# Nanobody swaps against an Acidianus TrmB family regulator

The target was a TrmB family transcriptional regulator from Acidianus.

Target sequence: MERESISRYSSVLSTNSGLKVRSDQLIKAIYGLSETDLMVLKALTELNNATANQISKRINVNKSSVIKSLKILNERGFVERSKSRSAGKGRPTFVYTINIQLPSKIREDLKQLAESF

Starting nanobody, numbered sequentially along the chain: QVQLVESGGGVVQPGRSLRLSCAASGSISSFNAIGWYRQAPGKQRELVASIGIKYGITNYADSVKGRFTISRDNSKNTMYLQMNSLKPEDTAVYYCYAVRYGPNAGDLFGADEYWGQGTQVTVSS

Every structure and outcome here was a computed prediction, not a laboratory measurement.

1. Annotation for Y55F and D107A: predicted affinity-neutral. In CDR2, either ring at 55 only grazed target L47. In CDR3, A107 gave up a hydrogen bond to target S11, which suggested that the bond was dispensable. The starting design remained the incumbent, the best so far and the basis for the next mutant.

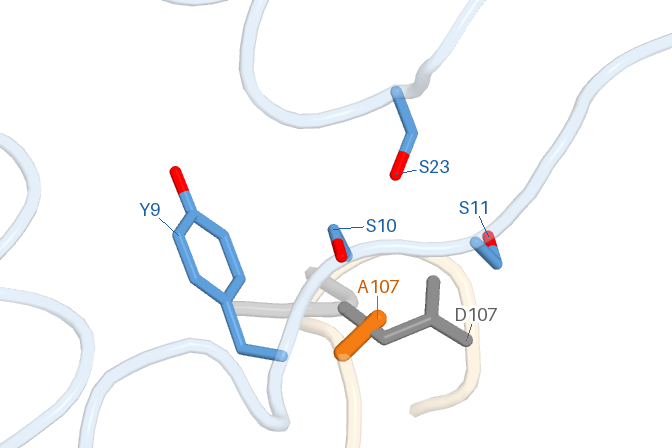
D107A, with the old side chain gray, the new one orange, and target Y9, S10, S11 and S23 blue. The close-ups each come from a single predicted structure, whose polar contacts are dashed; the discussion ignores those that don't recur across predictions.

2. The binding prediction for N104V, A105W and G106Q was weakened relative to the incumbent. N104 had rested on target Y9, and the G106 backbone had hydrogen-bonded to target T45. The mutant could not be placed reliably and was dropped; perhaps this stretch of CDR3 could not accommodate so much bulk.

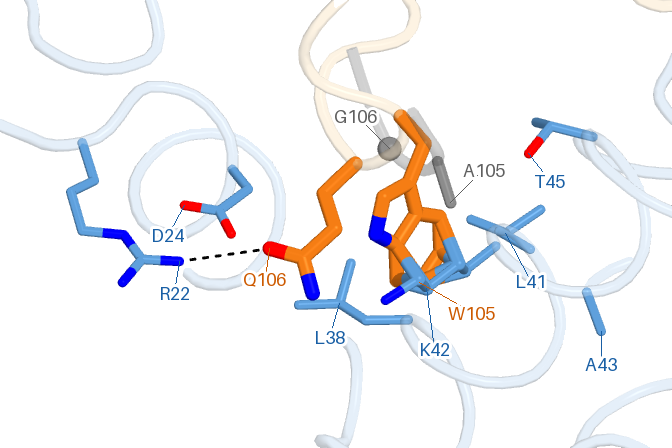
A105W and G106Q with target D24, L38, K42 and T45.

3. Next came A33L, D107S and L108R, which were predicted to hurt binding and were discarded. A33 had no regular partner, D107 had bonded to target S11, and L108 had lain against target L102 and I106. Arginine plausibly suited that hydrophobic patch poorly, although no dependable pose emerged.

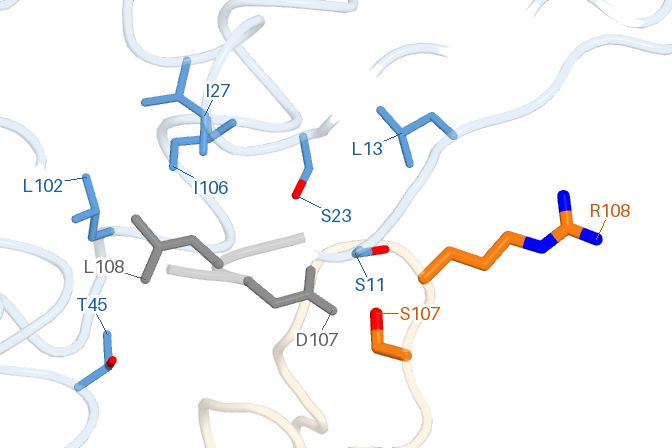
L108R and D107S laid onto the earlier design's pose, with target S11, L102 and I106.

4. F109V and G110Q in the binder were expected to raise affinity, and this mutant became the incumbent. F109 had touched target S23, I27, I106 and L110; the smaller valine kept I27 and added a backbone hydrogen bond to target R107. Where glycine had offered nothing steady, Q110 bonded to the target S10 backbone and touched target L13. Neither swap was tested alone.

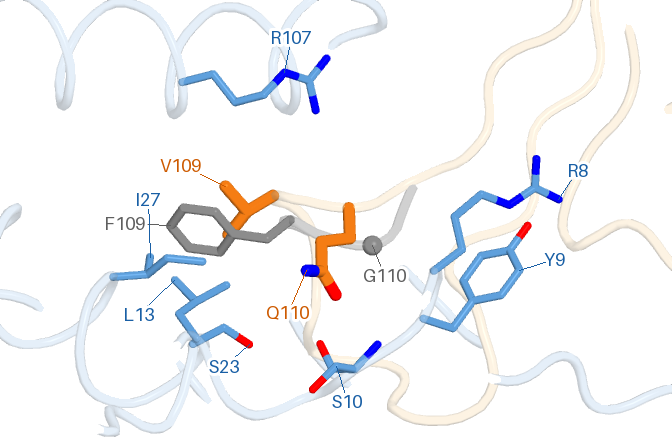
F109V and G110Q with target S10, L13, I27 and R107.

5. For predicted binding, N32V, I57R and Y114A were very harmful, and none was kept. In CDR1, V32 still touched target T45 but lacked the amide that had bonded to its backbone. R57 traded packing and a backbone bond at target N49 for a backbone bond to target N48. Y114 had only skimmed target R8, so the other losses seemed likelier causes.

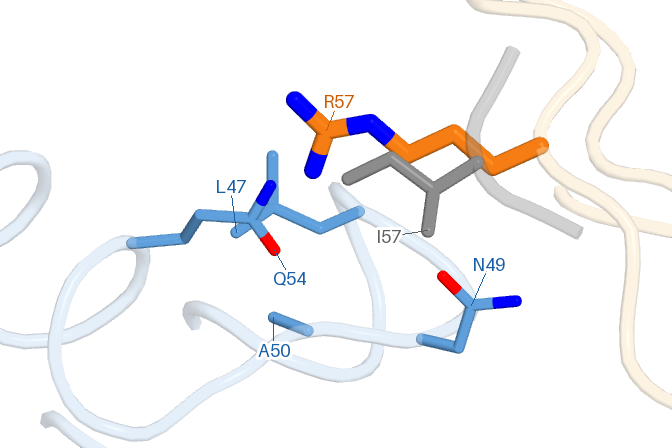
I57R with target L47, N49, A50 and Q54.

6. Annotation for S50T and L108E: predicted strongly affinity-reducing, and not retained. S50 had hydrogen-bonded to target N49 through backbone and side chain, while L108 had nestled among target L41, T45, L102 and I106. Burying a carboxylate there would probably be costly, but the mutant's placement was too uncertain to tell.

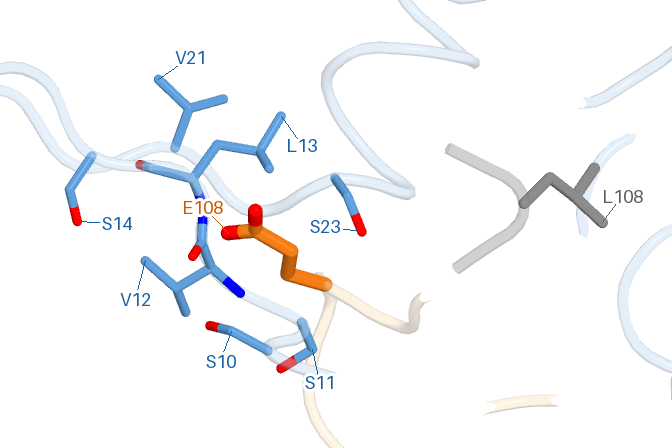
L108E laid onto the earlier design's pose, with target S11, L13, V21 and S23.

7. With G52R and Y55R, the computed binding call was weaker, so the incumbent stood. Glycine's faint contacts gave way to a salt bridge with target E80, packing on target T97 and I100, and a bond to the target I98 backbone. R55 left target L47 for N49 and V95. These richer contacts did not explain the decline.

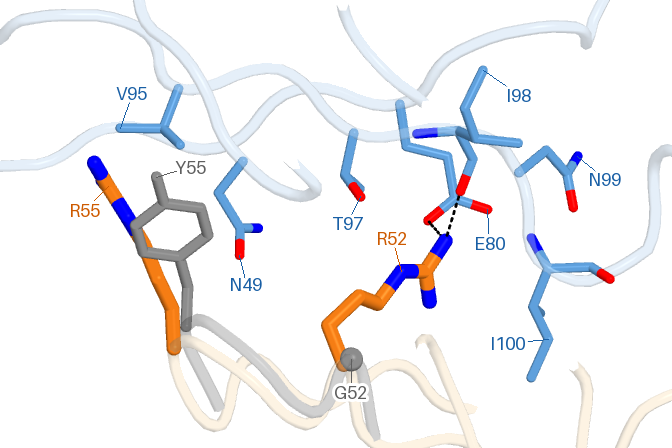
G52R and Y55R, the old binder laid onto the new pose, with target N49, E80, V95 and I100.

8. G102S and Q110E followed, and they hurt modelled binding. S102 lost a slight touch on target Y9. E110 lost the bond to the target S10 backbone, possibly because glutamate cannot donate a hydrogen bond as glutamine can. Both swaps were dropped.

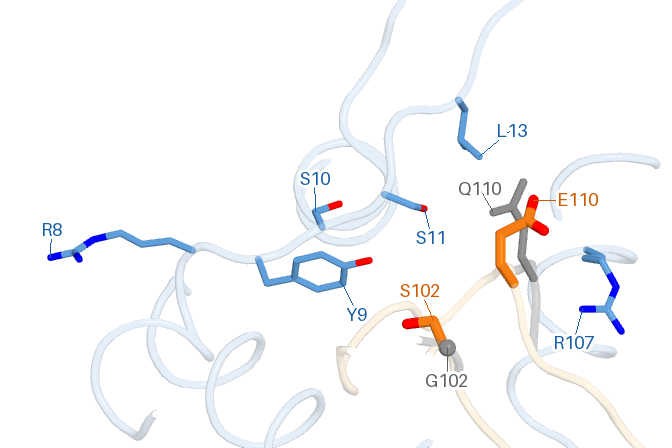
Q110E and G102S with target Y9, S10, S11 and L13.

9. I57L, N104D and G106F in the binder were expected to lower affinity and were set aside. L57 preserved the hold on target N49, and D104 gained target S10 and S11. F106 spread over target D24, I27, L38, L41, K42 and T45, while binder V109 lost target I27, hinting that the ring competed with its own loop.

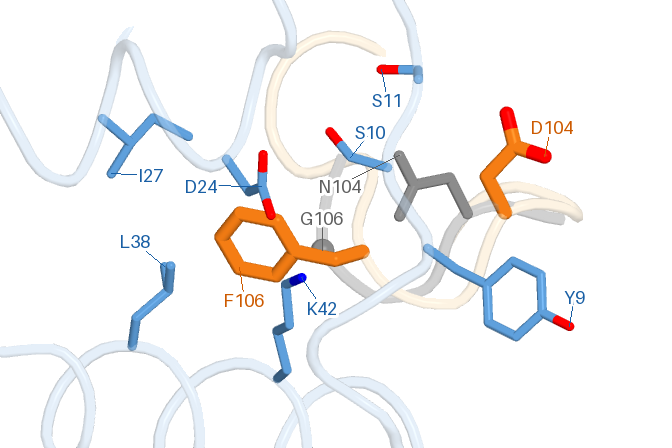
G106F and N104D with target S10, S11, I27, L38 and K42.

10. For computed binding, D107E, Q110E and E113V were harmful, leaving the incumbent in place. Hydrogen bonds from 107 to target S23 and from 110 to target S10 disappeared, and position 113 stayed peripheral. The binder shifted, gaining a salt bridge from its R45 to target E2 but losing CDR3 contacts with target T45, P103 and R107.

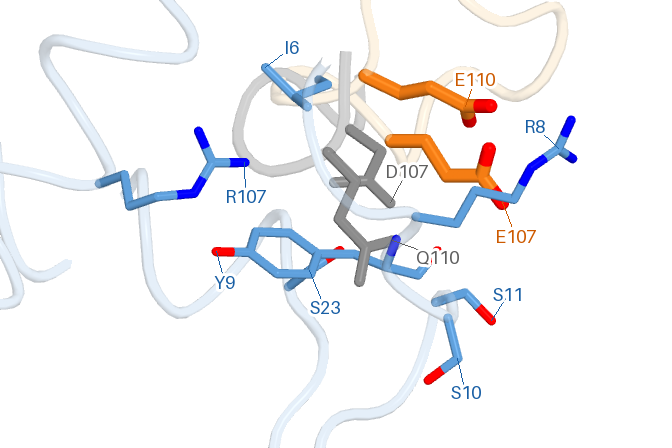
Q110E and D107E with target R8, Y9, S10 and S23.

11. Annotation for N59K and E113V: predicted affinity-enhancing, making a new incumbent. K59 exchanged a hydrogen bond to target S82 for packing along target N49, R81, V95 and T97. V113 settled on target I100, a hydrophobic partner that glutamate had hardly reached. Binder D62 and K65 also engaged target K83 and R85, respectively. Either swap could have driven the gain.

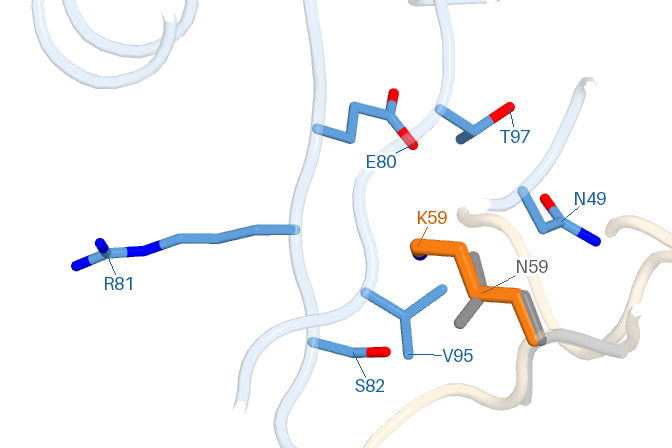
N59K with target N49, R81, S82, V95 and T97.

12. The binding prediction for K59N, V109G and Q110E was greatly weakened, and the mutant was discarded. N59 regained target S82, and E110 bonded to target S11 instead of S10. G109 lost target I27 and R107, and binder A111 came off target P103. A looser CDR3 lacking its valine was a plausible cause.

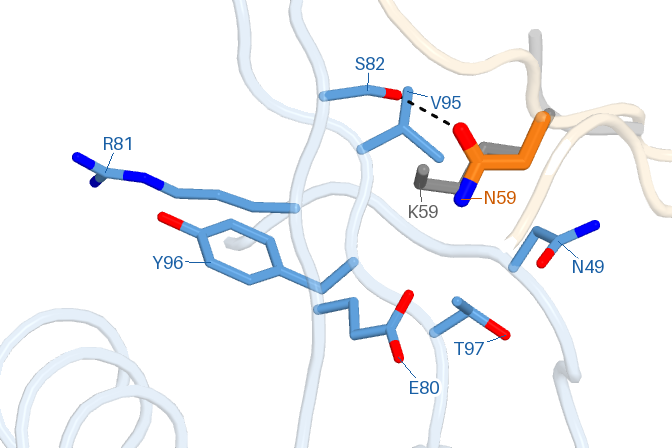
K59N with target N49, R81, S82 and V95.

13. Then came K59N and Y101W, which left predicted binding about the same and were not adopted. N59 hydrogen-bonded to target S82 and T97 in place of some lysine packing. W101 kept target T45 and I98 and added I100, L102 and P103. Lost contacts with target R85 and R107 may have offset those gains.

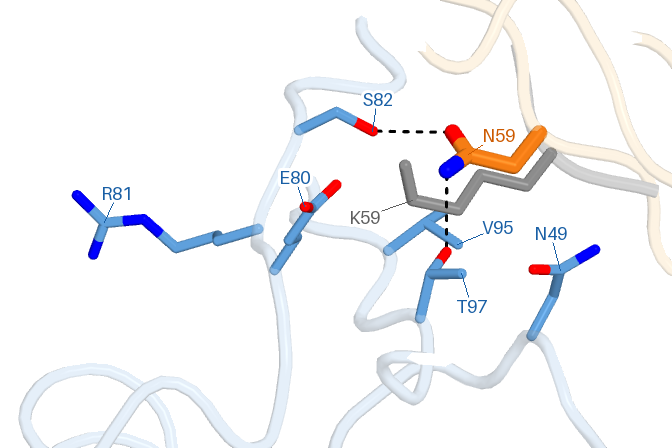
K59N with target N49, S82, V95 and T97.

14. G106F and V113I in the binder were expected to lower affinity, and the incumbent stayed. F106 replaced a backbone bond to target S23 with packing around target I27 and L38. I113 added target P103, but binder V99 and W115 lost target I100. The larger side chains may have displaced useful neighbours.

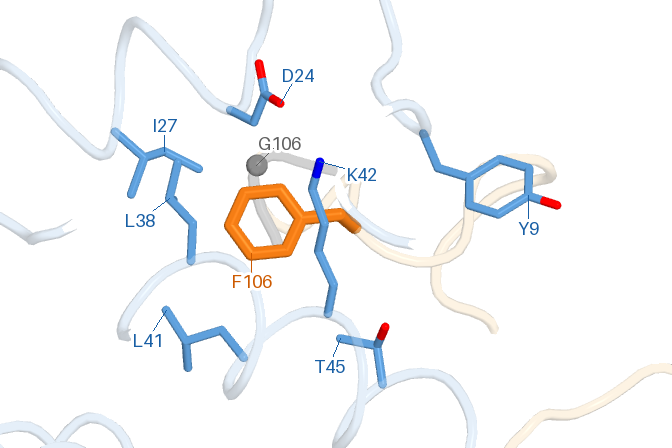
G106F, the old binder laid onto the new pose, with target D24, I27, L38, L41 and K42.

15. For predicted binding, K59N, Y97M and Y101W were beneficial, and all entered the incumbent. N59 bonded to target S82 and T97, W101 added target P103, and M97 touched target I100 as tyrosine had. The pose shifted, bringing binder K54 onto target E46 and L47 while breaking some hydrogen bonds elsewhere. Only Y97M separated this from mutant 13, so it made the difference in this background, perhaps through methionine's flexibility.

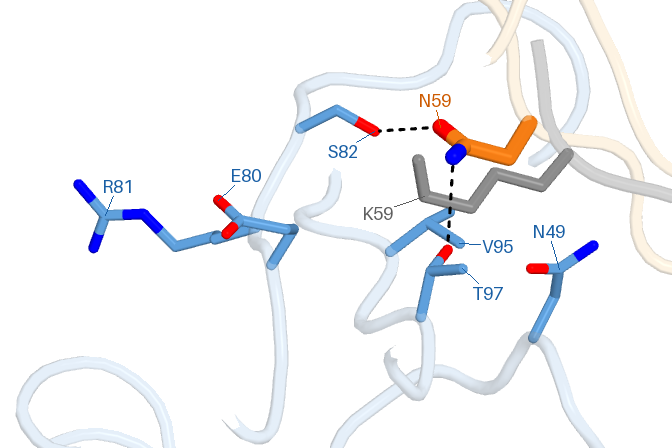
K59N with target R81, S82, V95 and T97.

16. Annotation for N104D, A111N and V113L: predicted affinity-neutral, and not carried forward. N111 kept target P103 and added a hydrogen bond to the target I100 backbone. Leucine met I100 as valine had, and D104 merely brushed target Y9. The added bond brought no evident net benefit.

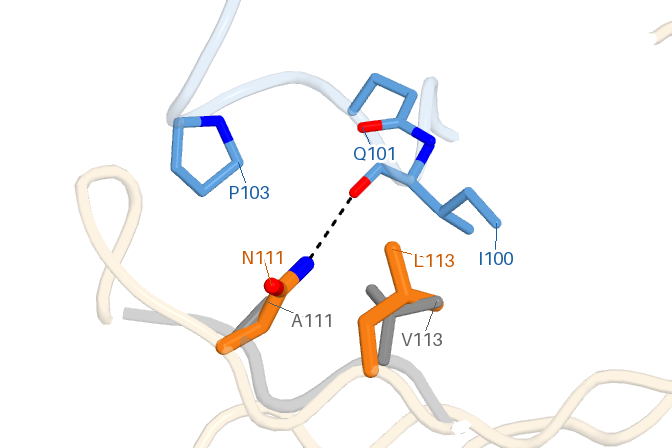
A111N and V113L with target I100, Q101 and P103.

17. With N104D, A105G and A111N, the computed binding call improved, giving a new incumbent. N111 again bonded to the target I100 backbone, D104 stayed marginal, and G105 gave up alanine's packing on target I6. Compared with mutant 16, the gain pointed to glycine at 105, valine retained at 113, or both; the contacts did not settle which.

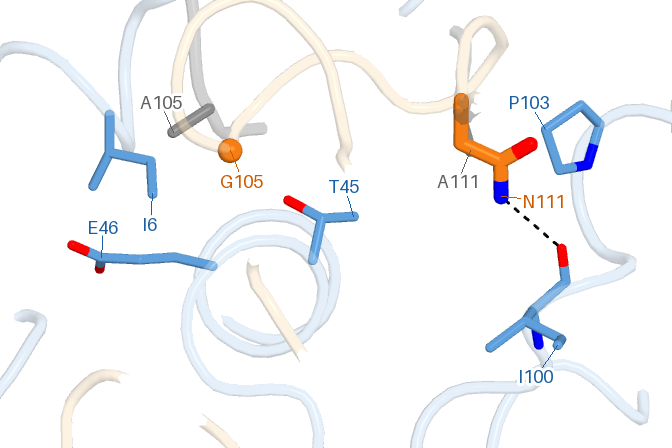
A105G and A111N with target I6, E46, I100 and P103.

18. N32L, Y55G and L108M came next; they hurt predicted binding badly and were rejected. L32 and M108 touched more of the target, but L32 lost the hydrogen bond to the target E46 backbone. G55 abandoned target L47 and Q54, and binder K54 lost target L47 and its salt bridge to target E46. Extra packing apparently could not replace that cluster.

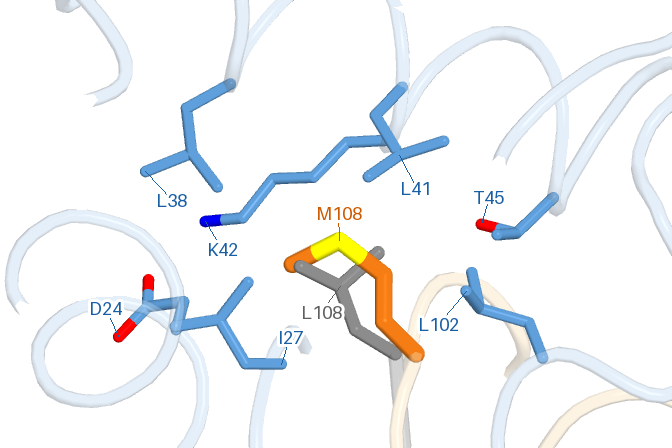
L108M with target D24, I27, L38, L41 and K42.

Mutant 17 was the overall best, predicted to bind far better than the start and modelled with a confident interface. It carried Y97M, Y101W, N104D, A105G, F109V, G110Q, A111N and E113V.

Final sequence: QVQLVESGGGVVQPGRSLRLSCAASGSISSFNAIGWYRQAPGKQRELVASIGIKYGITNYADSVKGRFTISRDNSKNTMYLQMNSLKPEDTAVYYCMAVRWGPDGGDLVQNDVYWGQGTQVTVSS

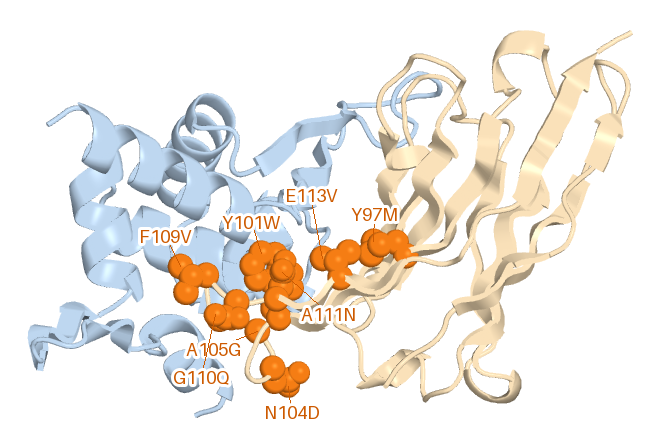
The final complex, with the target pale blue, the binder pale orange and side chains changed from the start as orange spheres.

The predictions favored a hydrophobic cover for target I100, supplied by binder Y37, M97, W101 and V113, with N111 bonding to its backbone. They also favored aliphatic side chains at 108 and 109, near target S23, I27 and L41, and glycines at 105 and 106. Along target E46 to N49, the preferred binder offered an amide at 32, a hydroxyl at 50, a positive charge at 54, an aromatic ring at 55 and an aliphatic group at 57, while N59 bonded to target S82 and T97.

The predictions disfavored mutants with charge at 108, bulk at 106, glutamate at 110, glycine at 55 or 109, aliphatic residues at 32, or added arginines in CDR2. Those swaps always came with others, so individual blame remained an inference.